# Shaping a nanobody against an archaeal PRC-barrel domain

Let's begin with the surface the nanobody covers. It belongs to a PRC-barrel domain-containing protein from Archaea, and it brings together the N-terminal loop, short helical stretches and several strands. Phenylalanine and isoleucine side chains offer hydrophobic surface, alongside polar groups and charges of both signs.

Here is the target: MSSTFSMEILRRKVIDIAGEVLGTLADFTIDSSTGNIVAILVALEPDLDPTVLPWPIEDGLISIPADEIDKIGKSVQLSR

And here is the starting nanobody: EVQLVESGGGVVQPGGSLRLSCAASGFPFDEYDMYWYRQAAGIERELIASIYWSGKTDYVDSVKGRFTISRDNSENTMYLQMNSLRAEDTGLYYCATLSVVGGTLQLVWGQGTLVTVSS

Structure prediction before any mutation:
């Protein structure tokens, strides 16, 4: 996939439904067979404890499924 | 649902100009980043210009100085002003945005508008 979603879209804030900033968009998980993005990888805010969040940890980042995203623009807004 | 409709393509001589439009609906256009891609015969679609929600723009080197991307948020429309057109600019031009479709995050495209640069 010739994704050209430049560095501009990375580092946007990830915000939960309550308006709380969880962290910063760091990377994408891509289904190699379709090329679609199936999850985002989020660098968690330093004061949040990842062990109490409902998402798994991958290499120090939390992995949030794409179906939990409401929109992605000036921020990444989650649906929960 | 996200819908994008490109228009403004046509046949033009080398050195000529065209202005493409992308009419958008089904989403809050002013909050989304928008992109122009093009596809020449036999190759993958390539990103050529980006305009972010903030109004900031980026271009690939092959179009810098010749193409200008812009947006009118009150009209839900993005534009591509193409000047100094060359034969290698011939192709199908698509507008696109990143959206959640069927539980995945993917580019959503219009049907494209054809630009032919020929003498």
């Amino acid at each position: 996939m010739s994704s050209t979603f430049s560095m501009e879209i990375l580092r946007r804030k990830v915000i939960d439904i309550a308006g709380e900033v969880l962290g910063t968009l760091a990377d994408f998980t891509i289904d190699s067979s379709t090329g679609n993005i199936v999850a985002i990888l989020v660098a968690l805010e330093p004061d949040l404890d990842p062990t109490v969040l409902p998402w798994p940890i991958e290499d120090g980042l939390i992995s949030i499924p794409a179906d939990e995203i409401d929109k992605i623009g000036k921020s990444v807004q989650l649906s929960r | 649902e996200v819908q994008l409709v490109e228009s403004g393509g046509g046949v033009v001589q080398p050195g000529g100009s065209l202005r493409l439009s992308c009419a958008a609906s089904g989403f809050p256009f002013d909050e989304y980043d928008m992109y122009w891609y093009r596809q020449a015969a036999g190759i993958e679609r390539e990103l050529i210009a980006s305009i972010y929600w903030s109004g900031k723009t980026d271009y690939v080197d092959s179009v810098k100085g010749r193409f200008t991307i812009s947006r009118d948020n009150s009209e839900n429309t993005m534009y591509l002003q193409m000047n100094s057109l060359r034969a290698e600019d011939t192709g199908l031009y698509y507008c696109a945005t990143l959206s959640v479709v069927g539980g995945t995050l993917q580019l959503v495209w219009g049907q494209g508008t054809l630009v032919t640069v020929s003498s």

Every structure and binding outcome here is computed rather than measured. Residues are numbered sequentially along each chain, without an antibody scheme. Each variant is built on, and compared with, the best design so far, which we call the incumbent.

## Glu31→Gln, Tyr52→His and Gly103→Asn

The short version for these substitutions: likely worse binding. In CDR1, Gln31 makes a backbone hydrogen bond with target Lys74 but gives up the salt bridge to target Lys71. In CDR2, His52 hydrogen-bonds to target Glu8 and Arg12 instead of Ser6, while Asn103 in CDR3 settles against target Asp67. The lost charge pair may outweigh these gains, but we cannot separate the three effects. The starting design stays.

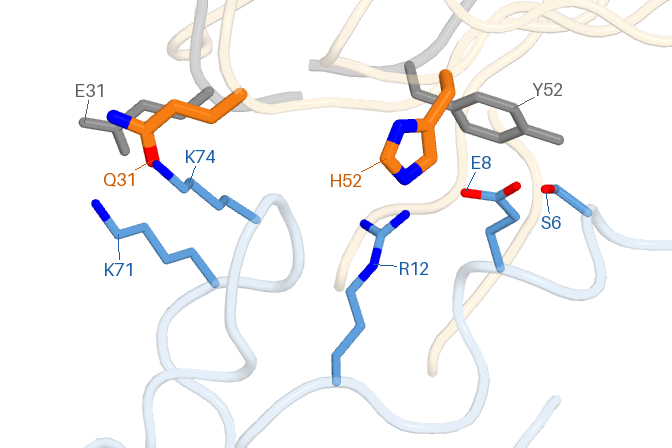
Glu31→Gln and Tyr52→His near target Ser6, Glu8, Arg12, Lys71 and Lys74, with old side chains gray, new ones orange and target residues blue. Each close-up shows one of several predicted models, with close polar atoms joined by dashes; only those that persist from model to model count as bonds in the text.

## Leu107→Asp

For the binder carrying Leu107→Asp, predicted association is favored over the incumbent. This CDR3 leucine only grazes target Phe5. Aspartate hydrogen-bonds to target Ser2, and the binder's framework Tyr37 gains a hydrogen bond to target Ser3. A small acceptor seems to suit this serine-rich loop, and we carry Asp107 forward.

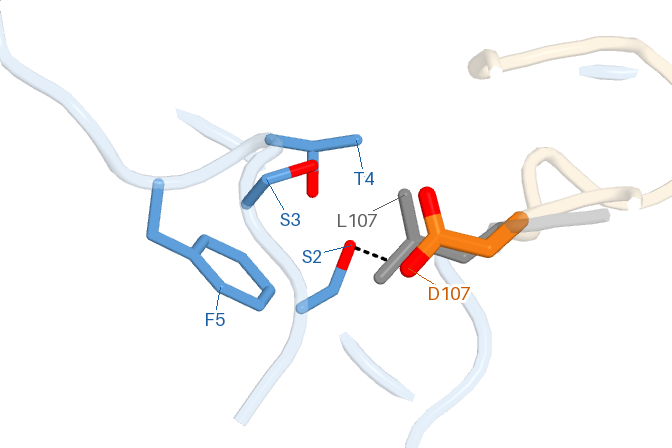
Leu107→Asp beside target Ser2, Ser3, Thr4 and Phe5.

## Lys56→His

The predicted effect of Lys56→His is reduced target engagement. The CDR2 lysine lies against target Glu8 and forms a salt bridge with it. Histidine, shorter and mostly neutral, holds no lasting contact, so both reach and charge probably matter. Binder Tyr37 also loses its hydrogen bond.

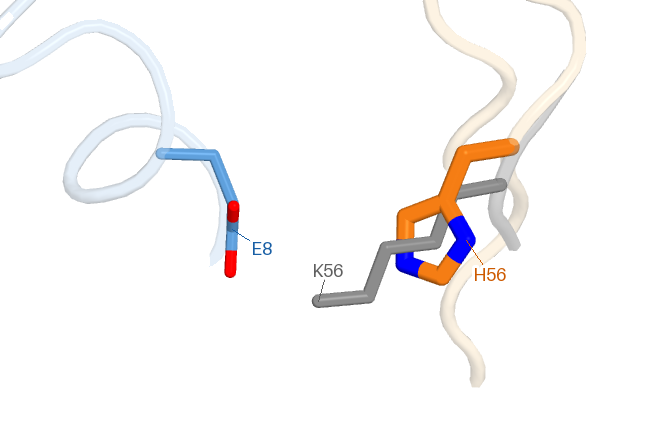
Lys56→His beside target Glu8.

## Glu31→Ser, Tyr52→Asp and Gly103→Asn

This variant's modelled interaction loses strength against the incumbent. Ser31 touches target Lys71 without the salt bridge, Asp52 lets go of target Glu8, and Asn103 meets target Asp67. The bridge from binder Lys56 to Glu8 also disappears. An acid so near Glu8 may disturb that pair, though it is not tested alone.

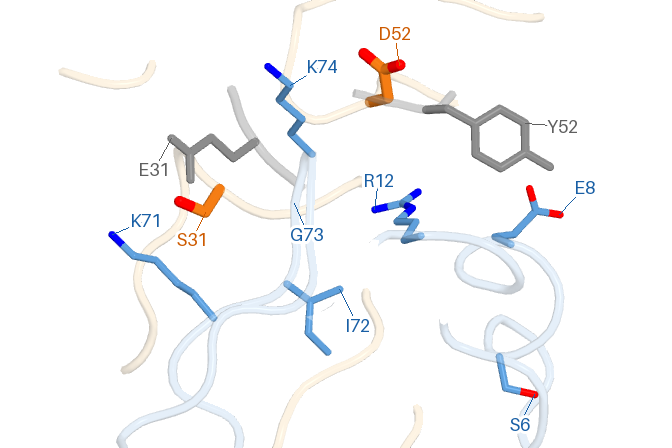
Glu31→Ser and Tyr52→Asp with target Glu8, Arg12, Lys71 and Lys74.

## Leu98→Thr

Swapped into the incumbent, Leu98→Thr is expected to impair binding. Leucine at this CDR3 position reaches both Thr4 and Ile72 on the target, whereas threonine keeps only Thr4. The smaller, more polar side chain presumably covers the hydrophobic surface less well.

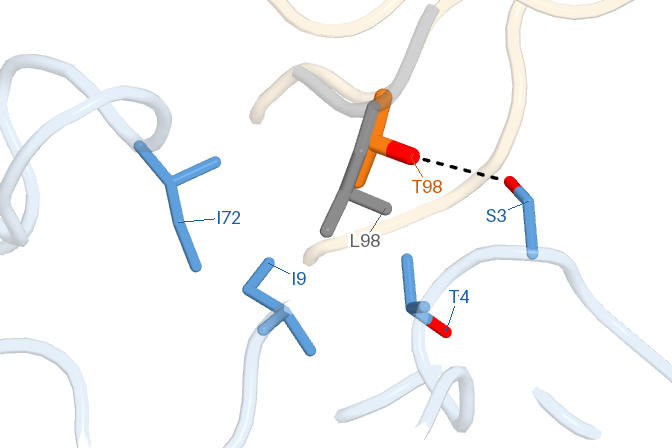
Leu98→Thr among target Ser3, Thr4, Ile9 and Ile72.

## Gln106→Glu

In brief, Gln106→Glu is predicted to weaken binding. Both CDR3 side chains rest against target Asn36. Elsewhere, binder Trp53 gains contact with target Gly73, and binder Tyr37 loses its bond to target Ser3. The added charge may be unwelcome, but the local contact does not explain the result.

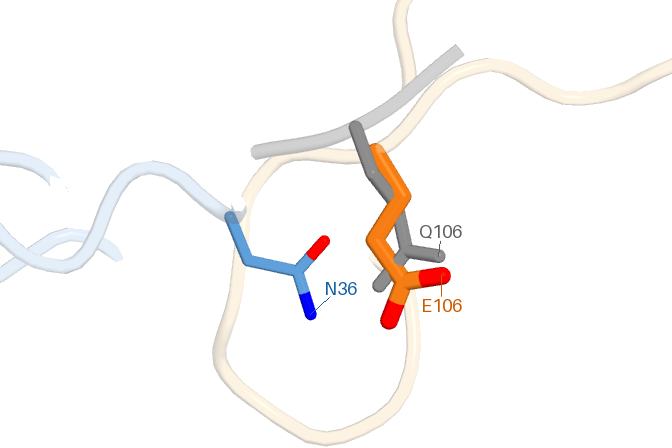
Gln106→Glu beside target Asn36.

## Tyr32→Gln, Tyr52→Phe and Gly103→Gln

With these substitutions, computed association is disfavored relative to the incumbent. Tyr32 in CDR1 leans on target Lys71, which glutamine merely brushes. Phe52 keeps contact with target Glu8, and Gln103 only skims the surface. Losing the ring at position 32 is a plausible cause, though the effects are entangled.

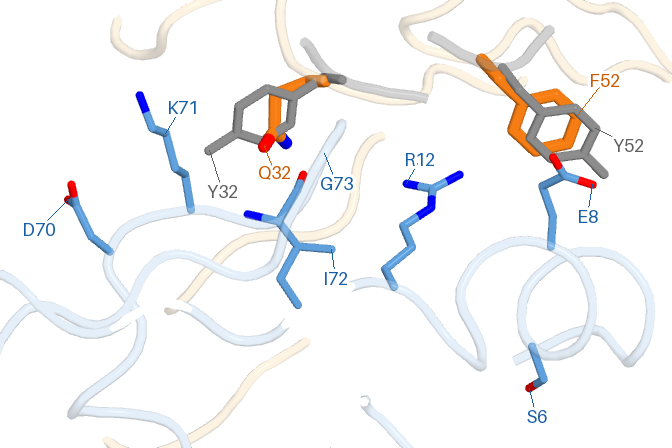
Tyr32→Gln and Tyr52→Phe with target Glu8, Lys71 and Ile72.

## Asp33→Tyr, Tyr52→Phe and Lys56→Leu

The effect of this trio on predicted engagement is a large reduction. The binder can no longer be placed reliably, so we have no new contacts to read. In the incumbent, Asp33 of CDR1 pairs with target Arg12, and Lys56 with target Glu8. Removing both salt bridges could account for the drop.

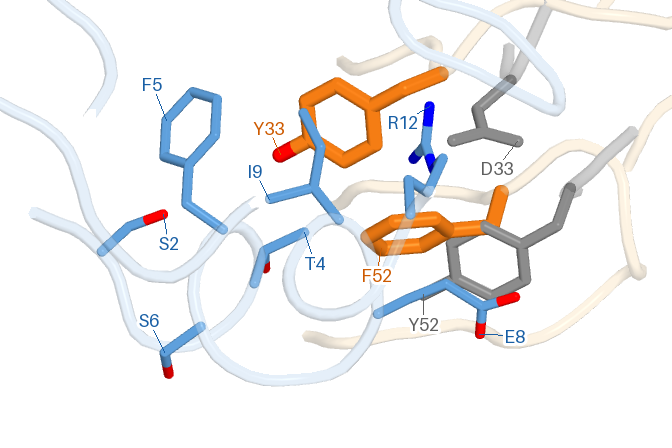
Tyr52→Phe and Asp33→Tyr with target Phe5, Ser6, Glu8 and Arg12.

## Thr104→Tyr, Gln106→Ser and Asp107→Gln

The interaction made by this CDR3 variant is predicted to lose strength. Tyr104 keeps target Asn36 and adds Val38, but Ser106 scarcely reaches Asn36. Gln107 drops the hydrogen bond to target Ser2, and binder Tyr37 loses its bond too. The extra packing apparently cannot repay these losses.

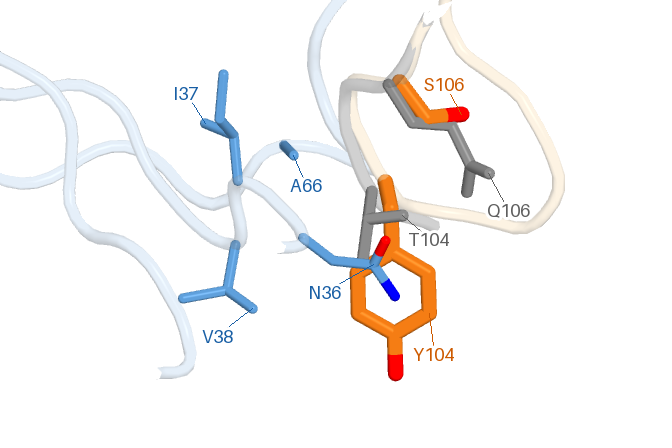
Thr104→Tyr and Gln106→Ser near target Asn36, Ile37 and Val38.

## Glu31→Trp, Tyr52→Phe and Ser99→His

Introduced together, these substitutions boost predicted binding. Trp31 surrenders the salt bridge but spreads along the target from Lys71 to Ser75, keeping the backbone hydrogen bond with Lys74 and adding a bond to the backbone of Ser75. Binder Tyr32 gains contact with target Ile72.

Phe52 still rests on target Glu8, and CDR3 position 99 has no stable contact before or after. The broad indole ring is thus the likeliest contributor, although this variant cannot prove it. All three substitutions join Asp107 in the new incumbent.

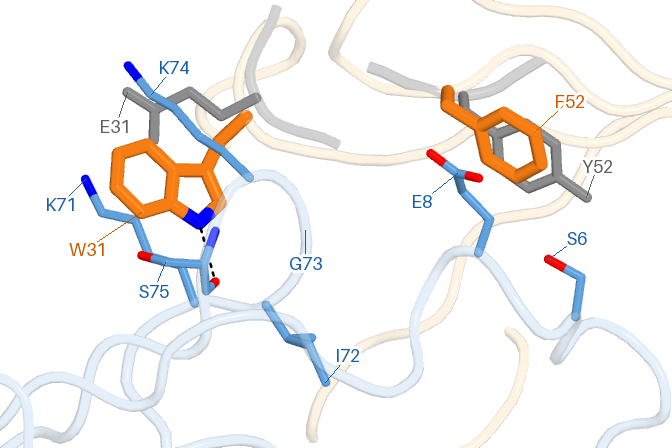
Glu31→Trp and Tyr52→Phe with target Glu8 and Lys71 through Ser75.

## Asp33→Glu, Lys56→Asp and Leu98→Phe

The short version here: predicted binding is far worse. No dependable arrangement of the complex emerges. Glu33 lengthens the partner of target Arg12, Asp56 puts an acid where lysine pairs with target Glu8, and Phe98 adds bulk where leucine meets target Phe5. Repulsion or crowding could each be responsible.

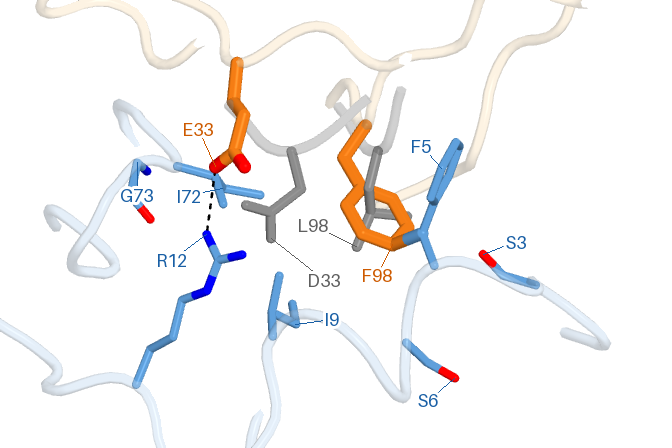
Leu98→Phe and Asp33→Glu with target Phe5, Ile9, Arg12 and Ile72.

## Asp30→Glu

For the binder carrying Asp30→Glu, modelled association is on par with the incumbent. Neither acid at this CDR1 position holds on to the target, which probably explains the indifference. We keep Asp30.

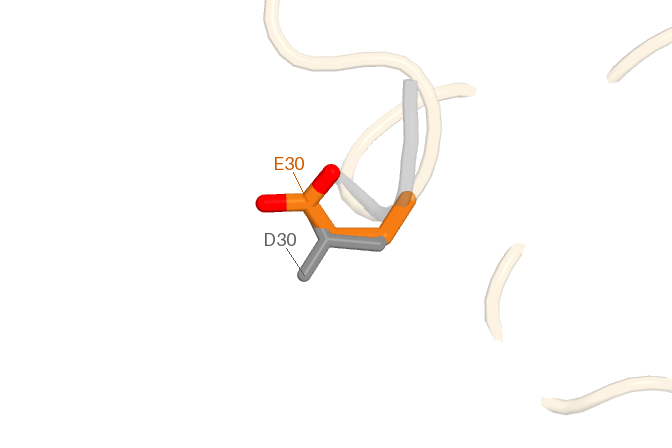
Asp30→Glu, with no target residue near enough to draw.

## Leu98→Glu

With Leu98→Glu, computed target engagement falls sharply. Leucine sits against target Phe5, while the glutamate variant finds no convincing placement. Burying a charge there would be costly, and together with the threonine result, this suggests that the position needs a hydrophobic side chain.

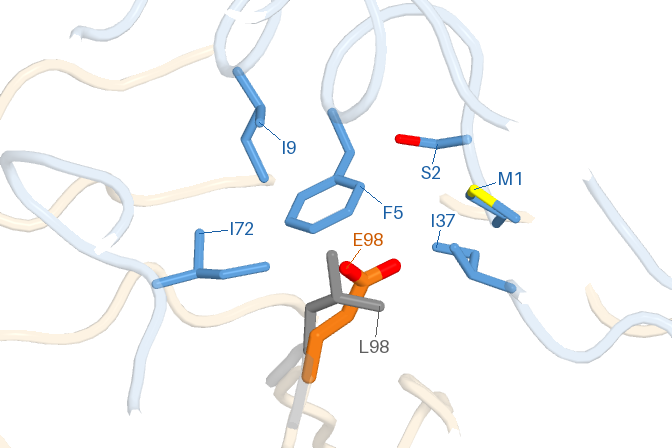
Leu98→Glu with target Phe5, Ile9, Ile37 and Ile72.

## Leu105→Glu

The Leu105→Glu variant loses much of its predicted interaction strength. Leu105 in CDR3 nestles against target Ile37 and Ile72 and makes a backbone hydrogen bond with Ile37. With glutamate, the binder's position becomes uncertain. Glutamate has the same backbone groups, so the trouble is probably a carboxylate among isoleucines.

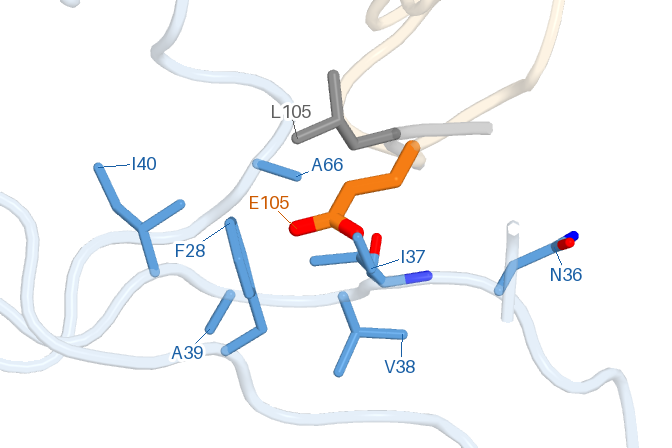
Leu105→Glu, laid onto the incumbent's pose, with target Phe28, Asn36, Ile37 and Val38.

## Trp31→Asp, Phe52→Tyr and Asp107→Leu

Swapped into the incumbent, this set is expected to impair binding severely. Asp31 restores a salt bridge to target Lys71, and Tyr52 hydrogen-bonds to target Ser6. However, the tryptophan's broad packing is gone, and Leu107 touches target Thr4 without aspartate's bonds to Ser2 and Thr4. Binder Tyr32, Tyr35 and Tyr37 lose contacts as well. The recovered polar pairs seem too little compensation.

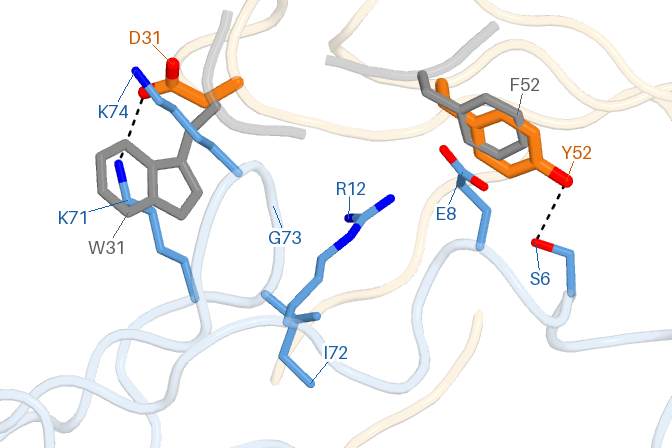
Trp31→Asp and Phe52→Tyr with target Ser6, Glu8, Lys71 and Lys74.

## Trp31→Ile

Put briefly, Trp31→Ile is predicted to bind less well. Isoleucine keeps the packing and backbone bond with target Lys74 but misses the rest of that stretch. This single substitution suggests that hydrophobicity alone is insufficient, and that tryptophan's breadth or hydrogen bonding matters.

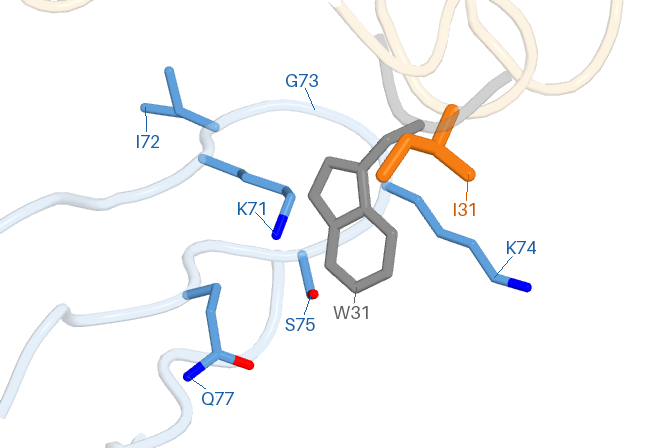
Trp31→Ile along target Lys71 through Ser75.

## Phe52→Trp

With Phe52→Trp, predicted association roughly matches the incumbent. Either ring lies against target Glu8, and binder Thr104 picks up target Val38 without evident benefit. There seems to be room for the larger ring but no reward, so Phe52 stays.

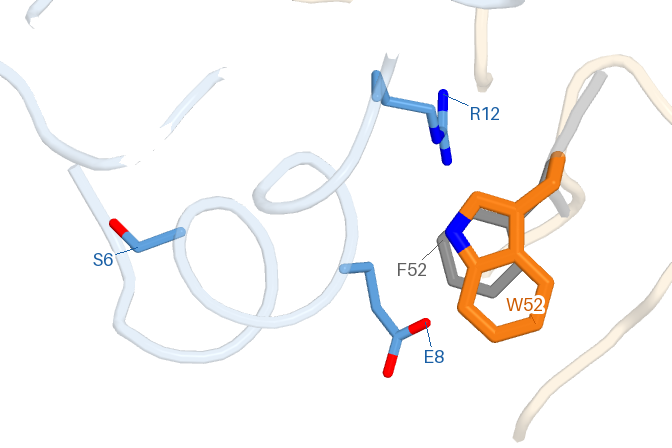
Phe52→Trp near target Ser6, Glu8 and Arg12.

## What this target wants from a binder

The best design carries Glu31→Trp, Tyr52→Phe, Ser99→His and Leu107→Asp. It is predicted to bind far better than the start, with moderate confidence in the modelled interface.

Here is its sequence: EVQLVESGGGVVQPGGSLRLSCAASGFPFDWYDMYWYRQAAGIERELIASIFWSGKTDYVDSVKGRFTISRDNSENTMYLQMNSLRAEDTGLYYCATLHVVGGTLQDVWGQGTLVTVSS

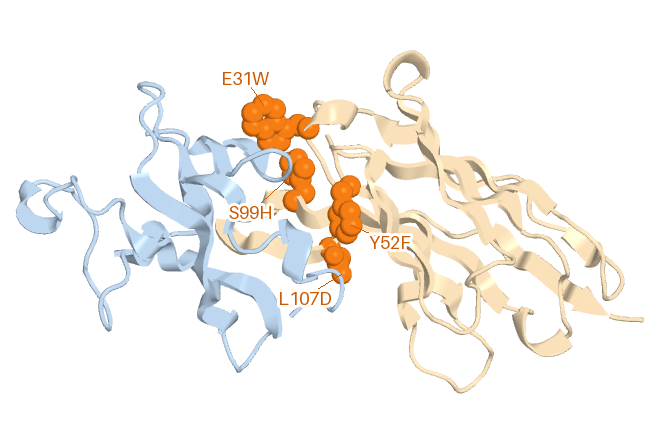
The whole final complex, with the target pale blue, the binder pale orange and side chains that differ from the start as orange spheres.

The predictions favor leucines at binder positions 98 and 105, covering target Phe5, Ile37 and Ile72. They favor tryptophan at 31 along target Lys71 to Ser75, and aspartate at 107 to hydrogen-bond with the target's N-terminal loop. They also favor Lys56 opposite target Glu8 and probably Asp33 opposite target Arg12, although Asp33 is never changed alone.

Binder position 52 accepts either phenylalanine or tryptophan, position 30 accepts either acid, and His99 has no demonstrated role. Above all, the predictions argue against acids at 98 and 105. They also discourage glutamate at 106, smaller side chains at 31 or 98, and giving up the positive charge at 56.